# Redesigning a minibinder against a bacterial DUF1795 domain-containing protein

The target was a bacterial DUF1795 domain-containing protein.

Target sequence: MKSAARLRSPARGGFFVLALLISVGIAQAQNEPILVPDAVDYQKLLPLLPEAPEGWTAEKAEGSTEDVGGFRITNAHRDYHKGEGDKAPTAAISILDSVANPDYVSATSAAWNDTTETEDGYGKPVTIDGNAGREDYDKPQKHASLWVMVANRYFVQIELQNQDPKELQEWIKRVDLKKLAEIK

Starting binder sequence: MKRKELRKKAMEILKEIINELAKKDGEEKGKLADLFFDALDIAFSAEFIDEEDVEYLKEIYEKVKQ

Predicted starting complex, target first:
Amino acid sequence: MKSAARLRSPARGGFFVLALLISVGIAQAQNEPILVPDAVDYQKLLPLLPEAPEGWTAEKAEGSTEDVGGFRITNAHRDYHKGEGDKAPTAAISILDSVANPDYVSATSAAWNDTTETEDGYGKPVTIDGNAGREDYDKPQKHASLWVMVANRYFVQIELQNQDPKELQEWIKRVDLKKLAEIK
Amino acid sequence: MKRKELRKKAMEILKEIINELAKKDGEEKGKLADLFFDALDIAFSAEFIDEEDVEYLKEIYEKVKQ
């Protein structure tokens, strides 16, 4: 699995962090589990991870649903690559069900509204099919990232390495966000 | 919720995922590792935690990943 490599290279996503701001902490329903449904089983999320587009290879879609420290957390993830080697274009799609942590949802949505632009890249809010999102691009690292918040619970992340950030829009079209919003 | 409280909560959750990961082997351990990094990515993206926090958590993860 390559999740460590994504964050082991904060320089790849470090611009991403430098561009983000956090505001608004709401969701004081925090101690009421019946106000926040349990995270879905990851197997419901796996079909949303697309097969490889033409010319690409997809690794197996994988996920987990775990009870950790009194929180149920679910993710689904799939890695894609075009060719081999350190400079080959790659993509990763992750879906995280954050129903157990509503503070993440409200704080992240607010943080995404900031716009930054420098010689080294940009970070800006976007809207994808009516869902709040954020696009970030780190030029030196050639790393593009798109986050989309769906149904006030699902974080969808697309990370691209060695691709033009315009490709984020082609990748997100491969994820059926309306179908995701209906999963309970 | 203030930023310091959000960081504290994020760190607690991420450490608890590592603790569960330390108790598992094989495929279950790999799935928890993926979960850990997905949750880590969100916490970092939301600026609940900074680069020093990420490096610290990765060091702990490295000690339990086998």

Every structure and binding outcome here was predicted from a model of the interface, not measured.

## Step 1

Predicted binding by the Ile13Asn/Ile17Asn variant trailed that of the starting binder, which remained the baseline. Both replacements made the binder's helix 1 more polar, but neither design docked reliably, so no contacts explained the decline.

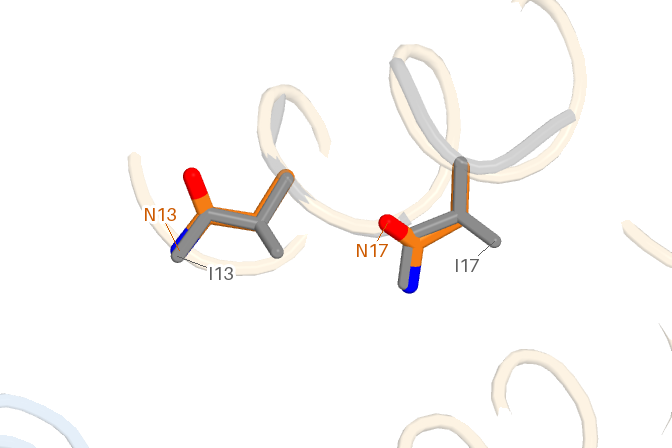
Ile13Asn and Ile17Asn, with old side chains gray and new ones orange; target residues, blue in other close-ups, were too distant to draw. In every panel, a dashed line is a polar contact in that particular model; the description keeps to bonds found in a majority of the models.

## Step 2

Asp34Glu and Phe48Asn rendered the binder less potent in the prediction and were dropped. They lengthened an acid in helix 2 and removed an aromatic ring from a loop. The binder's placement stayed uncertain, leaving the cause open.

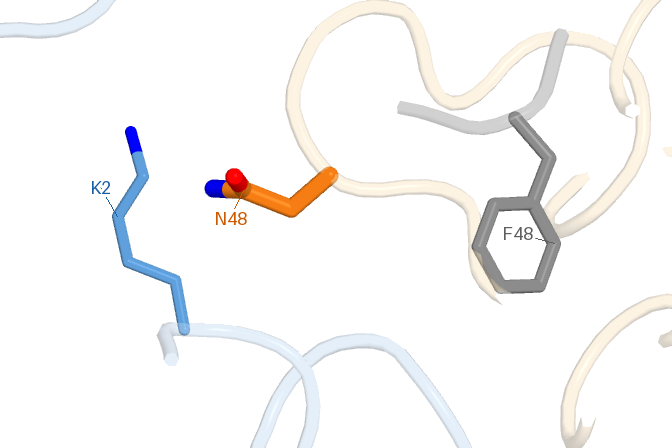
Phe48Asn, with target Lys2.

## Step 3

With Leu40Val and Glu47Asp in place, the variant was expected to roughly match the baseline. Shortening these helix 2 and loop side chains preserved their chemistry and produced no well-defined complex. Neither replacement was kept.

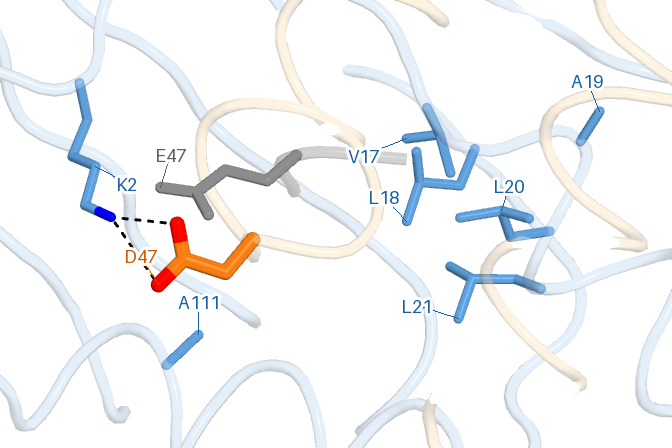
Glu47Asp, with target Lys2, Val17 to Leu21 and Ala111.

## Step 4

Modelled binding by the Asp38Thr/Glu47Gln variant far surpassed that of the baseline, and a well-defined complex appeared. Binder Thr38, in helix 2, packed against Leu96 on a target strand. Binder Gln47, in the following loop, met target Ala111 and hydrogen-bonded to Asp114.

Removing the two negative charges plausibly avoided burying one beside a leucine and bringing the other near an aspartate, though their contributions could not be separated. This variant became the baseline.

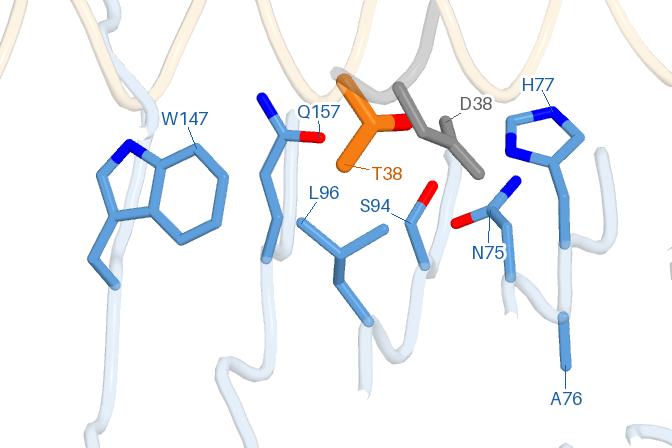
Asp38Thr, with target Asn75, His77, Ser94, Leu96, Trp147 and Gln157.

## Step 5

Ile17Met, Leu35Arg, Ala43Arg and Glu55Asp made the binder far less potent in the model and were rejected. Binder Ile17 had rested on target Val68, and binder Leu35 on target Glu66, Ile73 and Asn75; the other two positions had made little or no contact. The variant no longer docked reliably, perhaps because long, charged arginines fitted poorly along helix 2.

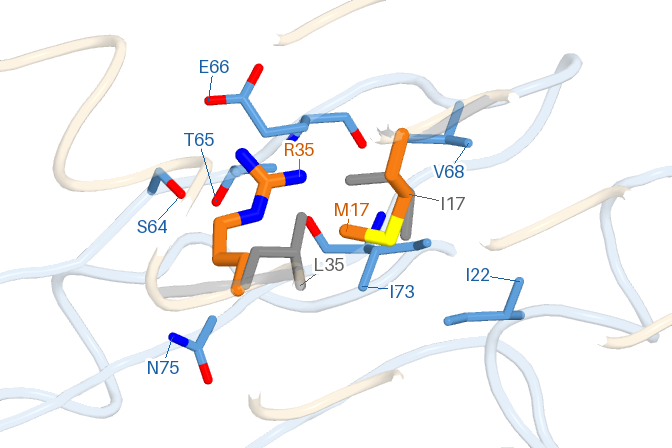
Leu35Arg and Ile17Met, with target Glu66, Val68, Ile73 and Asn75.

## Step 6

Introducing Lys31Phe, Ala43Leu and Ala46Met left the baseline as much the better predicted binder. Binder Lys31 had lain against target Glu62, and the two alanines had grazed target Leu18 and packed against Thr108, respectively. No dependable complex remained. Losing a positive charge beside an acid, or crowding the alanine sites, could have been responsible.

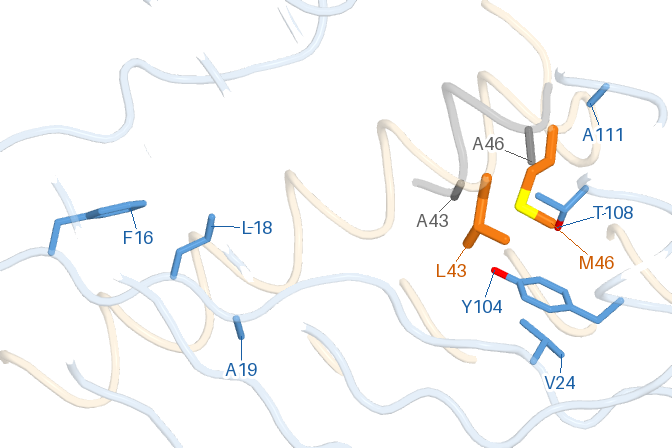
Ala46Met and Ala43Leu, with target Leu18, Tyr104, Thr108 and Ala111.

## Step 7

Computed binding by the Leu35Gln/Ala39Ile/Ala43Val variant fell far behind that of the baseline, and its placement became uncertain. Glutamine put a polar amide where leucine had covered target Ile73. Both alanines had only brushed the target's hydrophobic stretch around Leu18, and their β-branched replacements may have destabilized helix 2. The baseline stood.

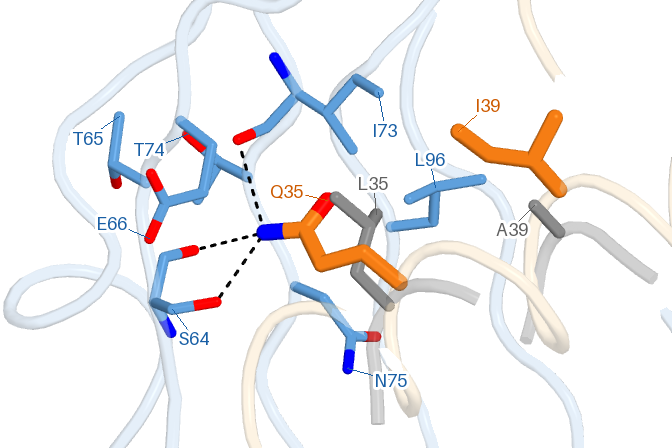
Leu35Gln and Ala39Ile, with target Glu66, Ile73, Asn75 and Leu96.

## Step 8

Lys31Glu, Leu32Phe, Thr38Asp and Ser45Ala sharply reduced predicted potency and were discarded. The first three positions had contacted target Glu62, Glu66 and Leu96, respectively, while binder Ser45 had hydrogen-bonded to target Trp112. The variant lacked a clear binding mode. Acids facing a glutamate and a leucine were plausible causes, as was the missing serine hydroxyl.

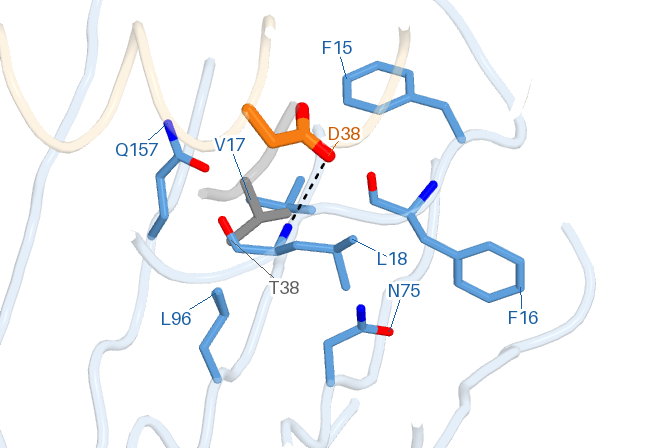
Thr38Asp, with target Phe16, Asn75, Leu96 and Gln157.

## Step 9

With Glu12Gln and Asp41Leu introduced, the baseline remained by far the stronger binder in the model. Binder Glu12 had made no consistent contact. Binder Asp41 had packed against target Phe16 and Trp147 and hydrogen-bonded to Gln157, although close to the like-charged Glu159. Leucine removed that charge, yet reliable docking was lost, suggesting that the hydrogen bond outweighed the repulsion.

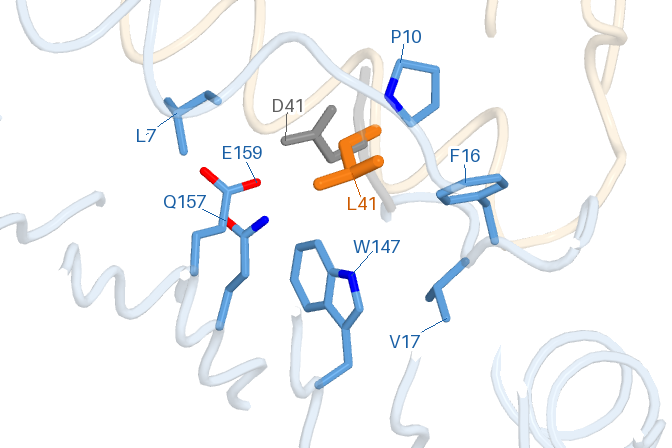
Asp41Leu, with target Phe16, Trp147, Gln157 and Glu159.

## Step 10

Predicted binding by the Met1Trp/Thr38Tyr/Ile42Lys variant lagged far behind that of the baseline, which was retained. Binder Met1 and Thr38 had touched target Tyr104 and Leu96, respectively. Binder Ile42 had nestled among target Val17, Leu18, Trp112, Trp147 and Phe155. Burying a lysine there was probably costly, although the two new rings may also have prevented a settled complex.

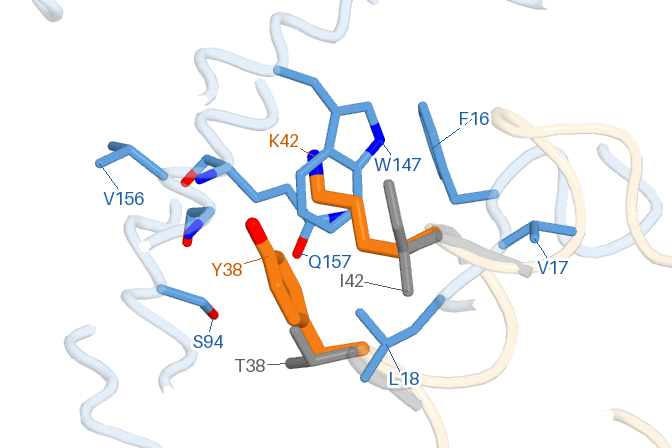
Ile42Lys and Thr38Tyr, with target Val17, Leu18, Ser94, Trp147 and Phe155.

## Step 11

Glu16Asp, Ala39Leu and Ala43Leu rendered the binder less potent in the prediction and were not kept. The binder shifted, and its Leu39 packed against target Ile73 and Leu96, whereas alanine had made only glancing contacts. Binder position 16 still skimmed target Val68 and Gly69, and position 43 grazed target Val17 instead of Leu18. The added packing did not explain the decline.

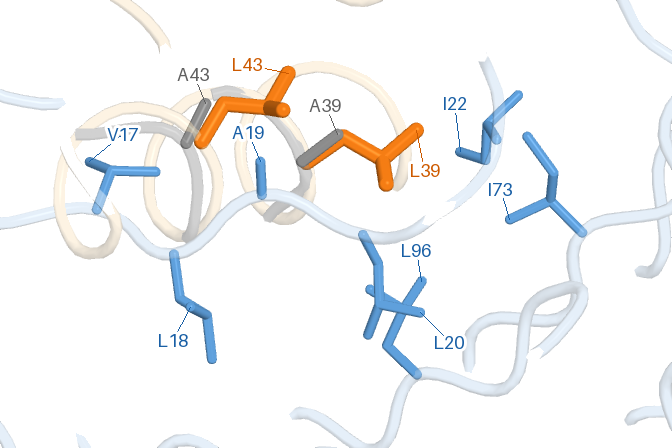
Ala39Leu and Ala43Leu, with target Val17, Leu18, Ile73 and Leu96.

## Step 12

Once Ala33Gly, Leu35Met and Lys58Glu went in, the baseline was outperformed in predicted binding. Binder Met35 kept leucine's contacts with target Glu66, Ile73 and Asn75 and added Ser64 and Thr74. Binder Gly33 and Glu58 had no lasting contacts, although Lys58 had brushed target Arg8.

The binder also shifted, settling its Glu16, Ile17 and Glu20 against target Gly69, Ile73 and Val68, respectively. Flexible, unbranched methionine may have spread better across the strands, but it was not tested alone. All three replacements entered the baseline.

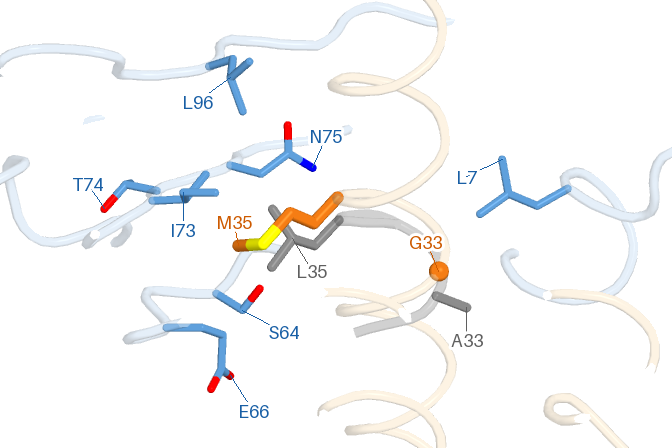
Leu35Met and Ala33Gly, with target Ser64, Glu66, Ile73, Thr74 and Asn75.

## Step 13

Modelled binding by the Ile13Phe/Ile60Tyr variant trailed far behind that of the baseline. Binder Ile13 had packed against target Phe71, whereas phenylalanine met target Leu21, Ile22, Val68 and Ile73. Binder position 60, in helix 3, stayed off the interface.

The larger ring at position 13 may have displaced the binder, whose Met1, Ile17 and Thr38 lost their respective contacts with target Asp103, Ile73 and Ser94. Both replacements were dropped.

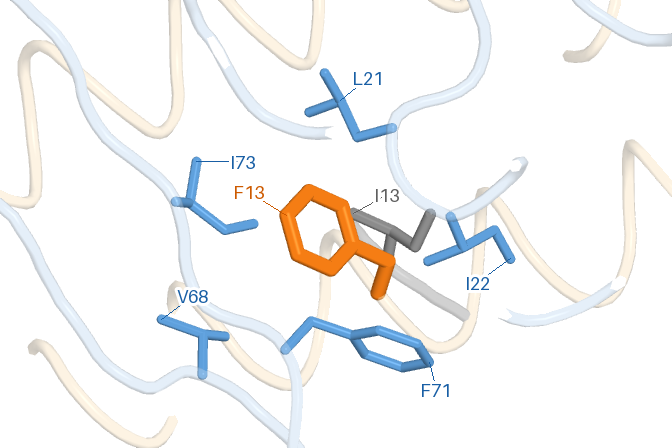
Ile13Phe, with target Leu21, Ile22, Val68, Phe71 and Ile73.

## Step 14

Glu20Ser, Glu28Ser, Ala46Leu and Phe48Tyr greatly lowered computed potency and were rejected. Binder Leu46 reached beyond target Thr108 to Tyr104, Ala107, Ala111 and Trp112, and binder Tyr48 added a hydrogen bond to the backbone of target Asp103.

However, the binder moved: its Ile42 left target Trp112, and its Gln47 left target Ala111 and Asp114. Binder Ser20 scarcely reached target Val68, and position 28 still had no regular partner. Extra bulk at position 46 may have pried neighboring contacts apart.

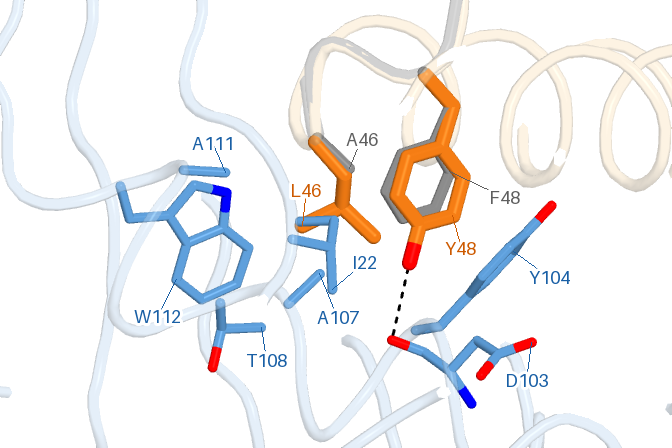
Ala46Leu and Phe48Tyr, with target Asp103, Tyr104, Ala107, Thr108, Ala111 and Trp112.

## Step 15

Introducing Arg3Val, Glu16Asn, Asp34Ser and Met35Trp left the baseline far ahead in predicted binding. Binder Arg3 had only skimmed the target, but Glu16 had packed against target Val68 and Gly69, and binder Asp34 against target His77. The variant could not be placed reliably, possibly because rigid tryptophan could not follow methionine's path across the strands.

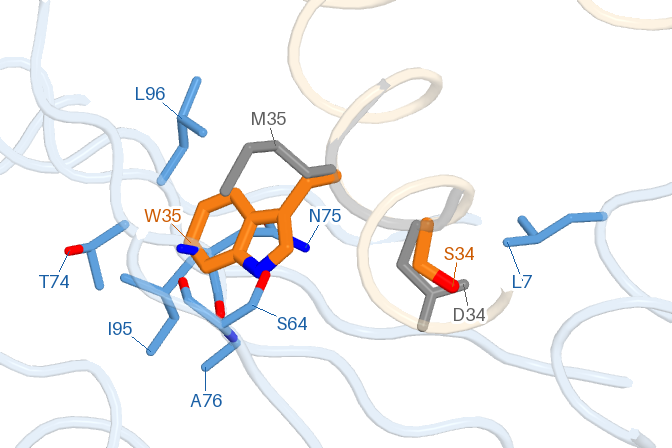
Met35Trp and Asp34Ser, with target Ser64, Thr74, Asn75 and Leu96.

## Step 16

Expected binding by the Asp34Phe/Met35Phe/Ala43Phe/Ile60Trp variant fell far short of the baseline's, with no credible docking. The first two rings replaced side chains lying on the target strand that carried Ile73, Asn75 and His77, and may have overcrowded it. Binder positions 43 and 60 had lacked persistent contacts. The baseline was unchanged.

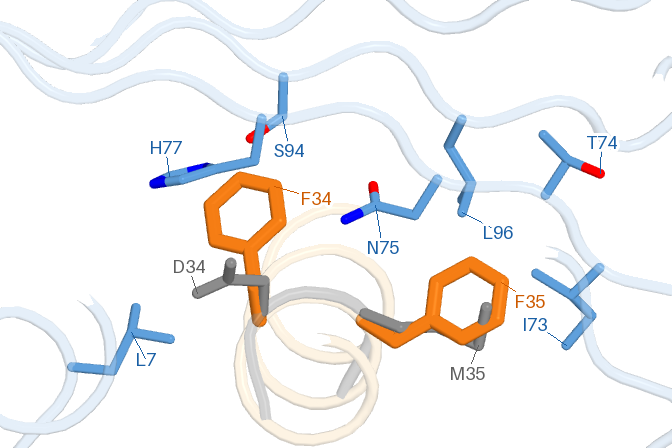
Met35Phe and Asp34Phe, with target Ile73, Thr74, Asn75 and His77.

## Step 17

Ile42Trp, Ala46Phe and Gln47Met rendered the binder far less potent in the model and were discarded. Binder Trp42 kept target Trp147 and Phe155 but traded Trp112 for Val99 and Tyr104. Binder Phe46 spread from target Thr108 onto Ala111, Trp112 and Trp147, while binder Met47 lost glutamine's hydrogen bond to target Asp114.

The shifted binder gained contacts, including a salt bridge from its Glu27 to target Lys60, but its Glu20, Asp41 and Ser45 lost interactions with target Val68, Trp147 and Trp112, respectively. The two rings probably overfilled this aromatic patch.

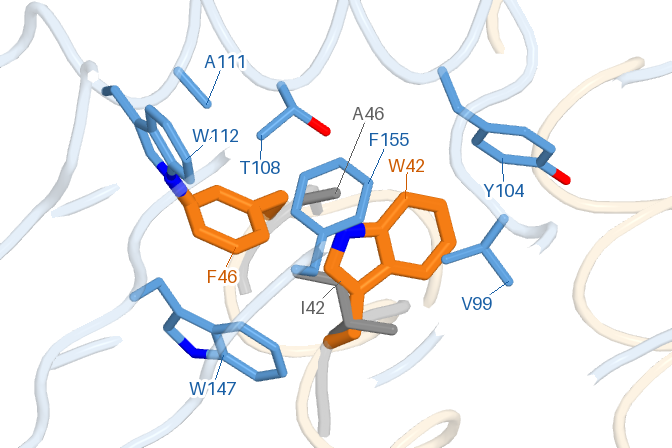
Ile42Trp and Ala46Phe, with target Tyr104, Thr108, Trp112, Trp147 and Phe155.

## Step 18

With Lys9Met, Ile13Met, Ile42Asn and Phe48Ile in place, the variant was predicted to outperform the baseline. Binder Lys9 had only grazed target Asn101, whereas Met9 packed against target Phe71. Binder Met13 kept isoleucine's contact with that ring and added target Ile73.

Binder Asn42 retained target Trp147 and Phe155, exchanged Trp112 for Leu96, and hydrogen-bonded to Tyr104, which may have offset the cost of burying an amide. Binder Ile48 kept target Tyr104 but lost Ala107.

As the binder shifted, its Met1 and Leu6 engaged target Asp103, its Glu58 formed a salt bridge with target Arg6, and its Asp41 left target Trp147. No single replacement could be credited, and all four were kept.

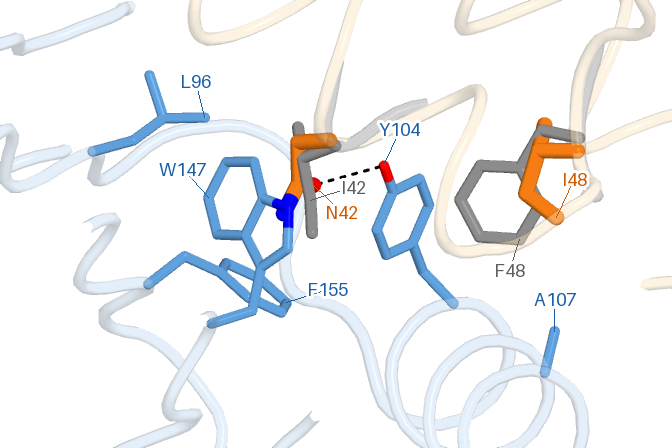
Ile42Asn and Phe48Ile, with target Leu96, Tyr104, Ala107, Trp147 and Phe155.

## The resulting design

The step 18 variant was the best overall and was predicted to bind far better than the start. It carried Lys9Met, Ile13Met, Ala33Gly, Leu35Met, Asp38Thr, Ile42Asn, Glu47Gln, Phe48Ile and Lys58Glu.

Final binder sequence: MKRKELRKMAMEMLKEIINELAKKDGEEKGKLGDMFFTALDNAFSAQIIDEEDVEYLEEIYEKVKQ

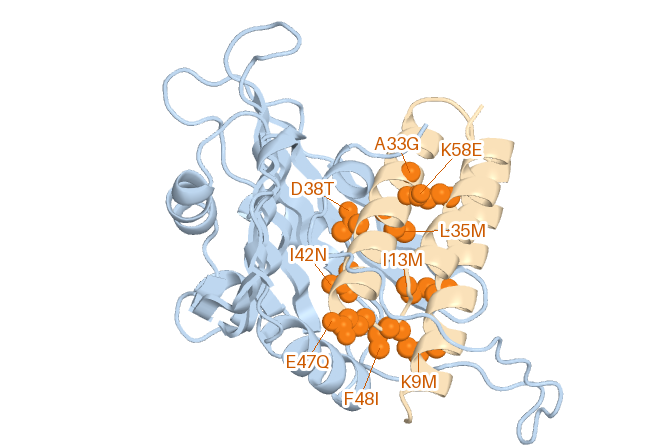
The final complex, with the target pale blue, the binder pale orange and side chains that differed from the start as orange spheres.

## What the predictions favored

Binder helix 2 carried the core of the interface. The predictions favored flexible, nonpolar methionine at 35 across target Ser64, Glu66 and Ile73 to Asn75, and small, neutral threonine at 38 beside target Ser94 and Leu96. Position 42 suited a medium-sized, uncharged residue against target Trp147 and Phe155. Binder Asp41 and Ser45 supplied hydrogen bonds to target Gln157 and Trp112, and Asp41 also paired with target Arg12 in the final model.

Around this core, the models favored nonaromatic hydrophobic residues at binder positions 9, 13 and 17 against target Phe71 and Ile73. They also favored alanine at 46 against target Thr108, neutral glutamine at 47 beside target Ala111, a hydrophobic residue at 48 on target Tyr104, and an acid at 58 near target Arg6.

The choices to avoid were aspartate or tyrosine at 38, polar or aromatic residues at 35, lysine or tryptophan at 42, and enlargement of the alanines at 39, 43 and 46. Because replacements always came in groups, these preferences remained inferences. Bulkier side chains often gained local contacts while predicted binding fell, so the predictions favored additions that left most of the surrounding interface intact.